Shaping a nanobody against a ribosomal protein acetyltransferase

The target is [ribosomal protein bS18]-alanine N-acetyltransferase from unclassified Gammaproteobacteria, and the sequence shown may be one domain of it.

Target sequence: MRFIDLPFVMKNEKAAYSHPWSEGNFRTSLKANDSCQLLQLDGVTVGHGILSAGAGEAHVLNLCVHPDYQGQGLGKALLEHLIGEAKHRRARSLFLEVRASNHVAAALYAGLGFNEIGRRPGYYPLDGRRREDALVMGKELF

The binder is a nanobody of 113 residues.

Starting sequence: QVQLQESGGGLVQAGGSLRLSCAASGNTDIFFNAGWYRQAPGKEREFVAAIFFTGLTKYADSVKGRFTISRDNAKNTVYLQMNSLKPEDTAVYYCASDFGDYWGQGTQVTVSS

This is the structural model for those sequences.
Amino acid sequence: MRFIDLPFVMKNEKAAYSHPWSEGNFRTSLKANDSCQLLQLDGVTVGHGILSAGAGEAHVLNLCVHPDYQGQGLGKALLEHLIGEAKHRRARSLFLEVRASNHVAAALYAGLGFNEIGRRPGYYPLDGRRREDALVMGKELF
Amino acid sequence: QVQLQESGGGLVQAGGSLRLSCAASGNTDIFFNAGWYRQAPGKEREFVAAIFFTGLTKYADSVKGRFTISRDNAKNTVYLQMNSLKPEDTAVYYCASDFGDYWGQGTQVTVSS
């Protein structure tokens, strides 16, 4: 991912999330030396992933597949690539967070060797004043 | 809704110290992962420091050894201890939860030579 990619990243992010990251958040990750990856099909950017790594740990900060391309195994492929990036950066543990209601994603992560290690009460906004728990999941990398 | 409020900014001479605080209201677990960012006039916002839920800390190269991020979960507060301040540290400092999911209003830090 480069700064020139941000218009396409923002289009996908806004399409996928009710509470999307700002362009400023992506710019900050690019300048912080996070691993900022594009998911492309036939030269079209259809998703992205952001990984922060340091001192033997990595955290998935953002993971996005455009809604029109979901349900095709692309989220799995993107996360498998980020797992590879975490290993390249010598992380031994990888962490992520997911909405408690997103059972499909949580099951996918469990199938990739992530385990639930905690729960964050009311972390994610829903609509209006309602909020939803986050599941915290971790994977050992060797 | 979650509200983040920074405090502790001000004017300080080069070589001096400041301690920034960021208090959260609303969600009691807002600082599970927390960070400090800064924006100087005419520049883009840049990463300063992060603390992960594991207790791991990460720093921008420009502040390593001078700045320390910490968290007090009982007070729902995140701190940035800034030592050996330089004029180039002059900026508006923002706290954020979870890598920029929520932002504070910012606090001005001005370092005079």

Numbering runs sequentially along each chain and follows no antibody scheme. The site on the target includes strand residues such as E57, H59, L61, F95, E97, R120 and V136, a helical stretch from N25 to A32, and loop residues such as W21 and Y123. All structures and outcomes here come from computation, so they are predictions and not measured affinities. Each mutant is built on the current lead, initially the starting design, and compared with it. Mutations always refer to the binder.

What does I30A+F52I+F53S do to the starting design? Result: it is inferior by the score and is dropped. In the lead's CDR2, F52 rests against target H59 and F53 lies among target H59, F95, I117 and V136, while I30 in CDR1 only grazes target R120. The mutant cannot be placed reliably, so its contacts are unknown. Removing two rings from a largely hydrophobic patch is a plausible cause, but no single mutation can be blamed.

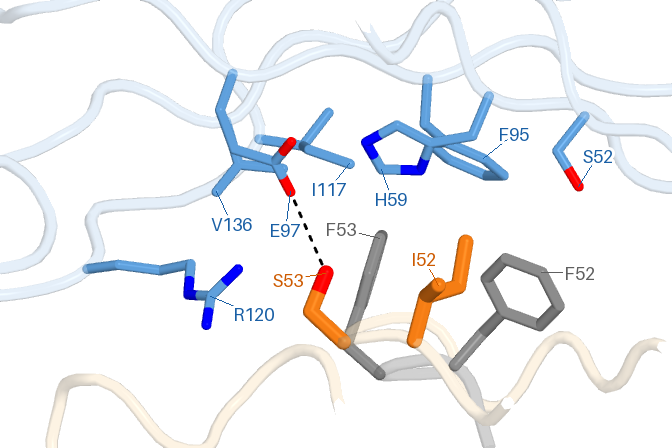
F53S and F52I near target H59, F95, I117 and V136, with old side chains in gray, new ones in orange and target residues in blue. Dashes in these pictures mark polar contacts in a single prediction; the description keeps to bonds found in a majority of the models.

How does D101R, in CDR3, fare? Result: predicted affinity is higher, and this mutant becomes the current lead. The aspartate hydrogen bonds to target W21 and Y123. The longer arginine forms a salt bridge with target E13, lies against target Y17 and W21, and hydrogen bonds to the backbone of target H19. Its reach and positive charge probably outweigh the losses elsewhere, which include the bond from binder Y102 to target R131.

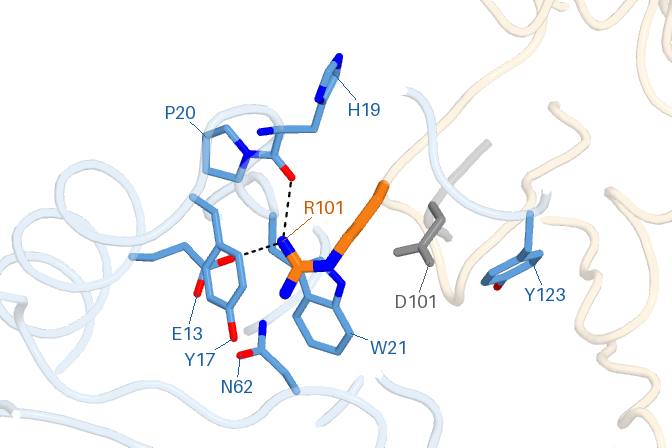
D101R with target E13, Y17, H19, W21 and Y123.

What follows from F53Q+F99R+Y102F? Result: by the model, the mutant is far less likely to bind, and it is set aside. Besides the F53 patch, the mutations touch CDR3, where the lead's F99 contacts target W21 and L61 and its Y102 contacts target H19. No dependable pose emerges. Putting polar side chains in place of two rings with hydrophobic partners may be responsible, though the effects cannot be separated.

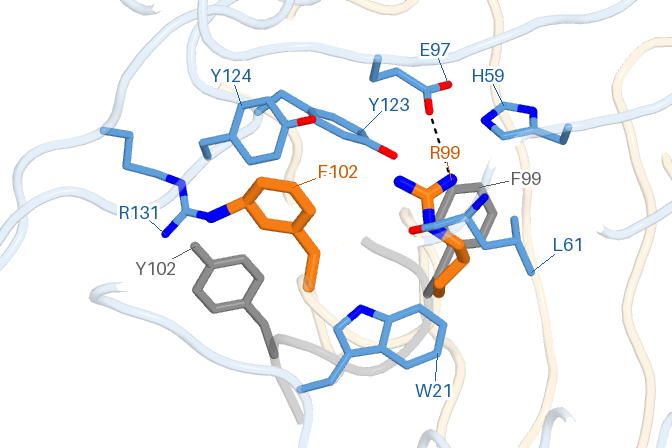
F99R and Y102F with target W21, L61, Y123 and R131.

What is the effect of T28I, in CDR1? Result: it is predicted to be neutral, and the lead stands. Neither threonine nor isoleucine keeps a steady contact with the target, so the added hydrophobic surface appears to have nothing to bury itself against.

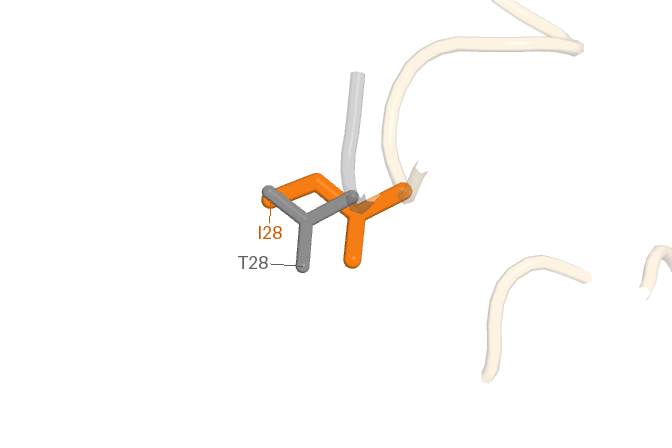
T28I, with no target residue close enough to be drawn.

How does L56W, in CDR2, compare? Result: it is far superior by the score and takes over as the current lead. Leucine touches only target E57, whereas tryptophan spreads across target S52, A53, G54, A55, E57 and H59. The small side chains along this stretch probably leave an open surface that a broad, flat ring can cover. Binder N33 also gains a hydrogen bond to target Y123.

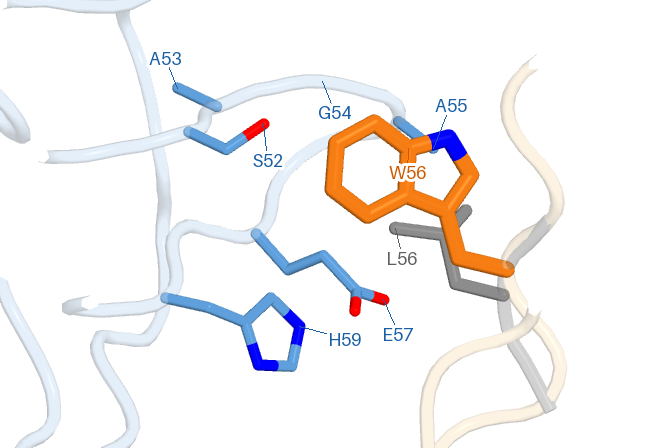
L56W with target S52, A53, G54, A55, E57 and H59.

What happens with D98V, in CDR3? Result: predicted affinity is lower, so the lead is unchanged. The aspartate both leans on target Y123 and hydrogen bonds to it. Valine keeps the contact but cannot make the bond, and binder N33 loses its own bond to Y123. In this version of the loop, leaving the tyrosine without those polar partners seems costly.

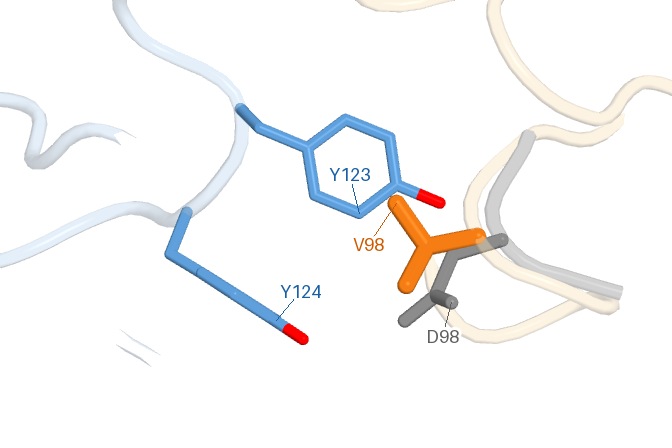
D98V beside target Y123 and Y124.

What does D98V+F99D+G100N do? Result: the model makes this mutant far more likely to bind, and all three mutations are carried forward in the new lead. Positions 98 and 99 essentially trade roles. Binder V98 now meets target L61, formerly the partner of F99. Binder D99 takes over the contact and hydrogen bond with target Y123 and bonds through its backbone to target W21. Binder N100 settles against target W21 and N25, where glycine only brushed N25.

The gain comes even though binder D99 sits near the like charge of target E97 and binder D29 loses its salt bridge to target R120. Since D98V alone is predicted to be deleterious, its value evidently depends on its neighbours, perhaps because D99 restores a polar partner for Y123. The separate shares of F99D and G100N are unknown.

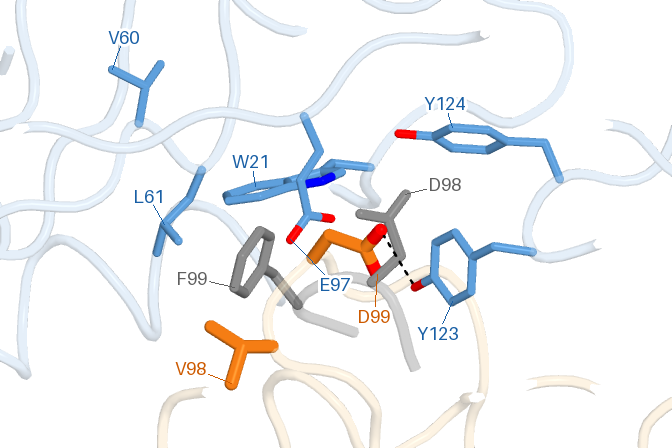
F99D and D98V with target W21, L61, E97 and Y123.

How does R101I fare in this loop? Result: predicted affinity is about the same, and arginine stays. In the current lead, binder R101 no longer reaches target E13. It lies against target Y123 and Y124, close to the like charge of target R99. Isoleucine keeps the tyrosine contacts, adds target P125 and removes the charge, while binder S97 loses a hydrogen bond to Y123. The charge that seemed useful earlier now appears dispensable.

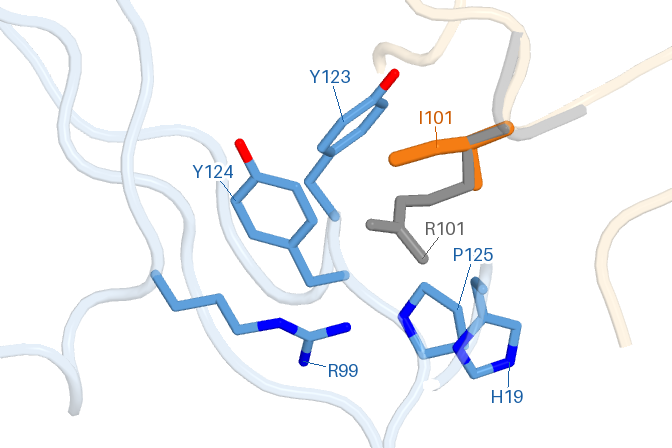
R101I with target R99, Y123, Y124 and P125.

What is the effect of F52K? Result: it is predicted to be strongly deleterious and is not kept. Lysine still touches target H59, as phenylalanine does, so the change of side chain matters more than the list of partners suggests. A flexible, charged chain is probably a poor substitute for a ring against the histidine, and may be costly to bury. Binder W56 also loses its contact with target A53.

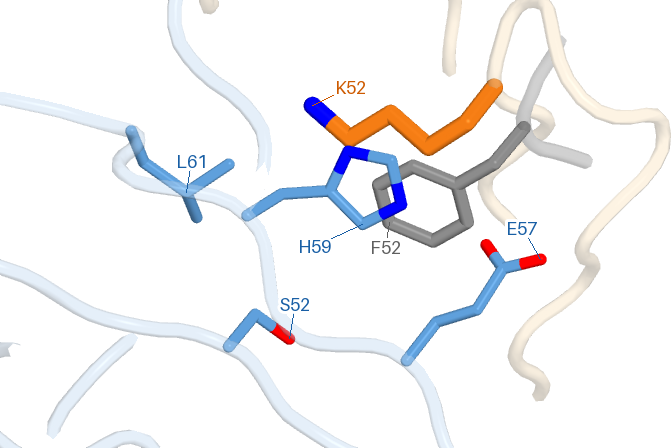
F52K with target S52, E57, H59 and L61.

What follows from N27Y, in CDR1? Result: the mutant is about level by the score, and the lead holds. The asparagine has no lasting contact in the current lead. Tyrosine reaches target G122, but binder S97 loses its bond to target Y123. The new contact may be too peripheral to matter, or the two changes may cancel.

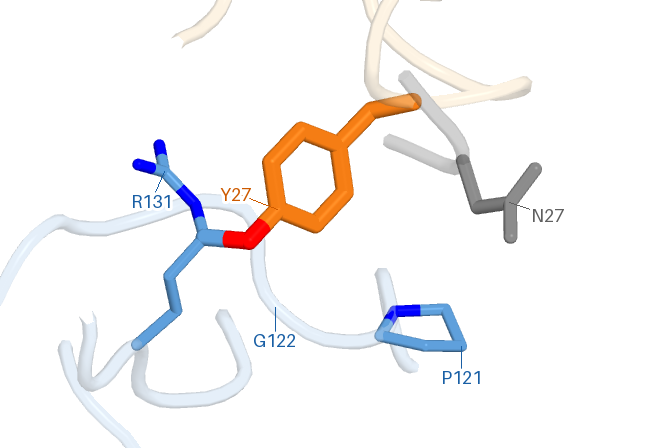
N27Y near target P121, G122 and R131.

How does T28I+D29S+F53L compare? Result: the model rates it less likely to bind, and it is discarded. Binder position 28 moves from target Y123 to R131, and position 29 loses its backbone hydrogen bond to target R120. Binder L53 keeps target H59 but gives up F95, I117 and V136. T28I is neutral in an earlier lead, which casts suspicion on the other two mutations, especially the shrunken hydrophobic contact, without isolating either.

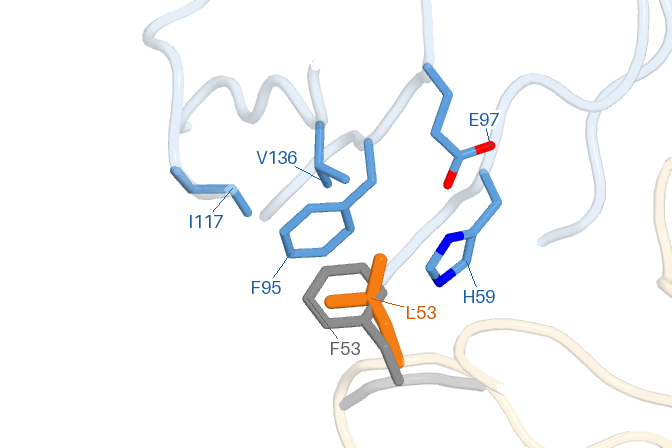
F53L with target H59, F95, I117 and V136.

What happens with R101L? Result: the mutation is predicted to be neutral and is not adopted. Leucine retains the arginine's contacts with target Y123 and Y124, adds target H19 and P125, and ends the proximity of like charges at target R99. As with isoleucine, touching more residues brings no clear gain. A side chain that can lie along the tyrosines seems sufficient.

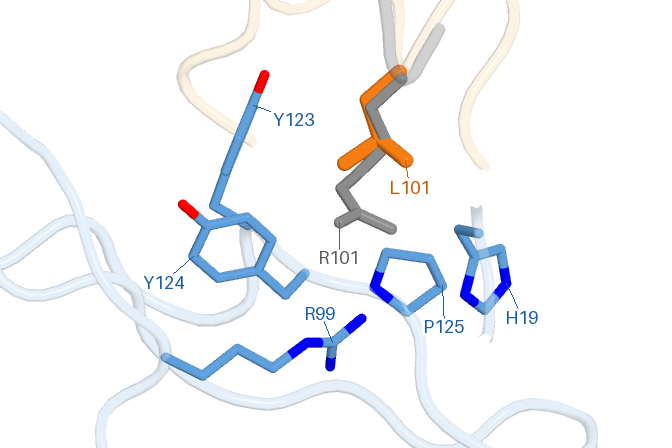
R101L with target H19, R99, Y123, Y124 and P125.

What does I30M+F32E+F53L do? Result: predicted affinity is much lower, and the lead remains. Binder M30 touches target Y123 just as isoleucine does. In CDR1, the lead's F32 spans target E97, R120 and V136, whereas glutamate forms a salt bridge with R120 and loses the other two. Binder L53 holds on to target F95 alone. The salt bridge does not rescue the mutant, plausibly because both rings that cover target V136 are gone.

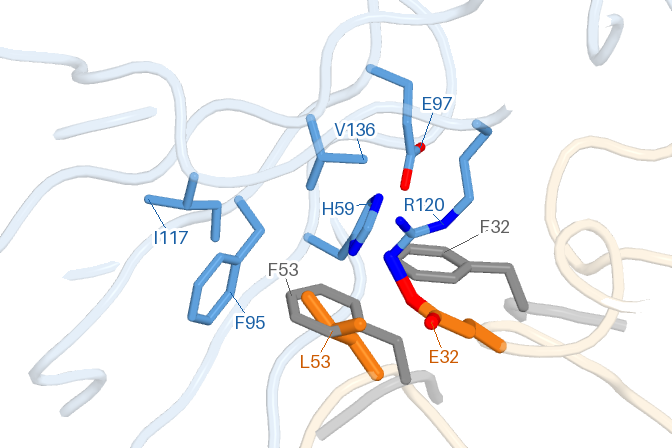
F53L and F32E with target H59, F95, E97, R120 and V136.

How does F53Y+T54V+Y102F fare? Result: it is far inferior by the score and goes no further. Binder Y53 keeps target I117 and V136 but loses H59 and F95. Binder V54 stays against target F95 but lacks the threonine's hydrogen bond to target E57. Binder F102 still touches target Y123, without the tyrosine's bonds to the Y123 backbone and to R131. Each mutation adds or removes a hydroxyl, so the placement of these groups appears important, although which matters most is unresolved.

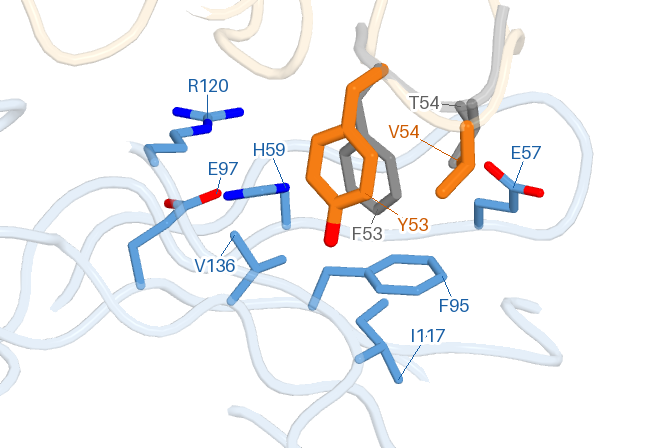
F53Y and T54V with target E57, H59, F95, I117 and V136.

What is the effect of I30L+F32Y+S97N? Result: the combination is predicted to be strongly deleterious, leaving the lead in place. Binder L30 only skims target Y123 and R131, where isoleucine sits against Y123. Binder Y32 keeps the phenylalanine's contacts and adds a hydrogen bond to target E97, and binder N97 keeps the serine's bond to Y123. These local changes do not explain so large a drop. Elsewhere, binder N100 loses target W21 and N25 and binder D29 loses its backbone bond to target R120, hinting that the larger side chains displace the loops.

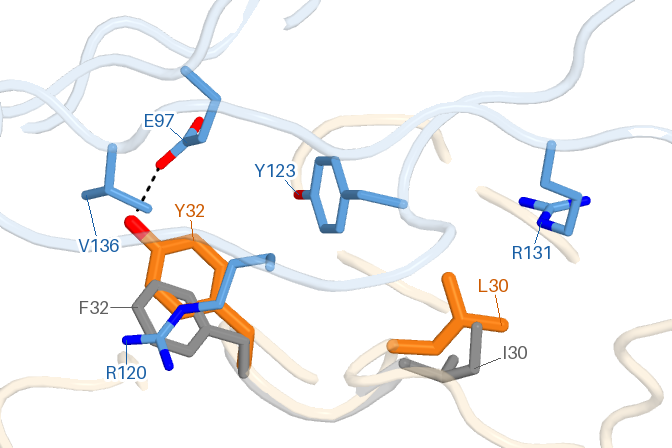
F32Y and I30L with target E97, R120, Y123, R131 and V136.

How does D29G compare? Result: by the model, the mutant is about as likely to bind as the lead, which is retained. Binder position 29 hydrogen bonds to target R120 through its backbone, and glycine preserves that bond. The aspartate side chain therefore seems to contribute little in this lead.

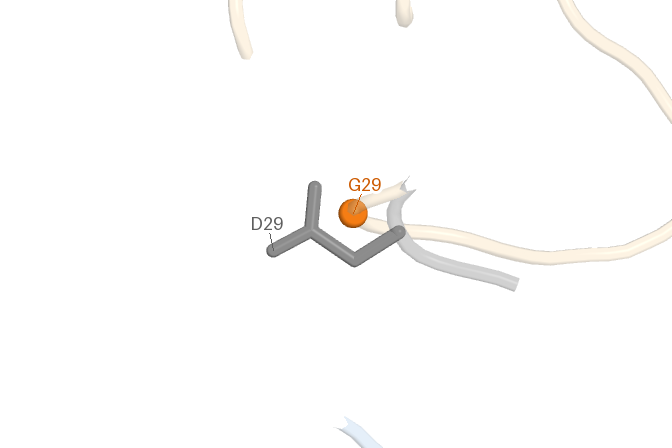
D29G, with no target residue near enough to be shown.

The best design overall is the starting nanobody with L56W+D98V+F99D+G100N+D101R. It is far superior to the start by the score, and its interface is predicted with confidence.

Final sequence: QVQLQESGGGLVQAGGSLRLSCAASGNTDIFFNAGWYRQAPGKEREFVAAIFFTGWTKYADSVKGRFTISRDNAKNTVYLQMNSLKPEDTAVYYCASVDNRYWGQGTQVTVSS

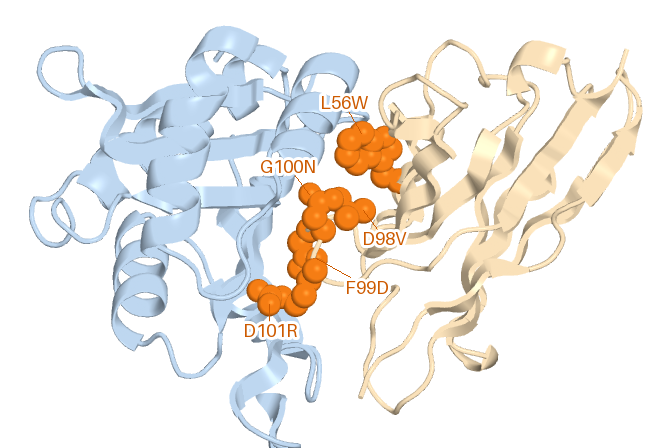
The whole final complex, with the target in pale blue, the binder in pale orange and the side chains that differ from the start as orange spheres.

For this target, the predictions favor aromatic side chains over the strands: tryptophan at binder position 56 across target S52 to A55, phenylalanine at 52 against target H59, and phenylalanines at 32 and 53 around target V136. The evidence is direct for 56 and 52, while 32 and 53 change only in combinations, all of which score lower. In CDR3, the favored arrangement has valine at 98 on target L61, aspartate at 99 bonded to target Y123, and asparagine at 100 against target W21 and N25, introduced together. The best design also keeps the hydrogen bonds of binder T54 and Y102, and salt bridges from binder E44 to target R27 and K31 and from binder K58 to target D34, although the bridges are untested.

Binder positions 27, 28 and 29 tolerate the single substitutions tried, and 101 accepts arginine, isoleucine or leucine in the final loop. The predictions argue against lysine at 52, against combinations that replace the phenylalanines at 32 or 53, even with tyrosine, and against removing a hydrogen bond partner of target Y123 at 98 without supplying another.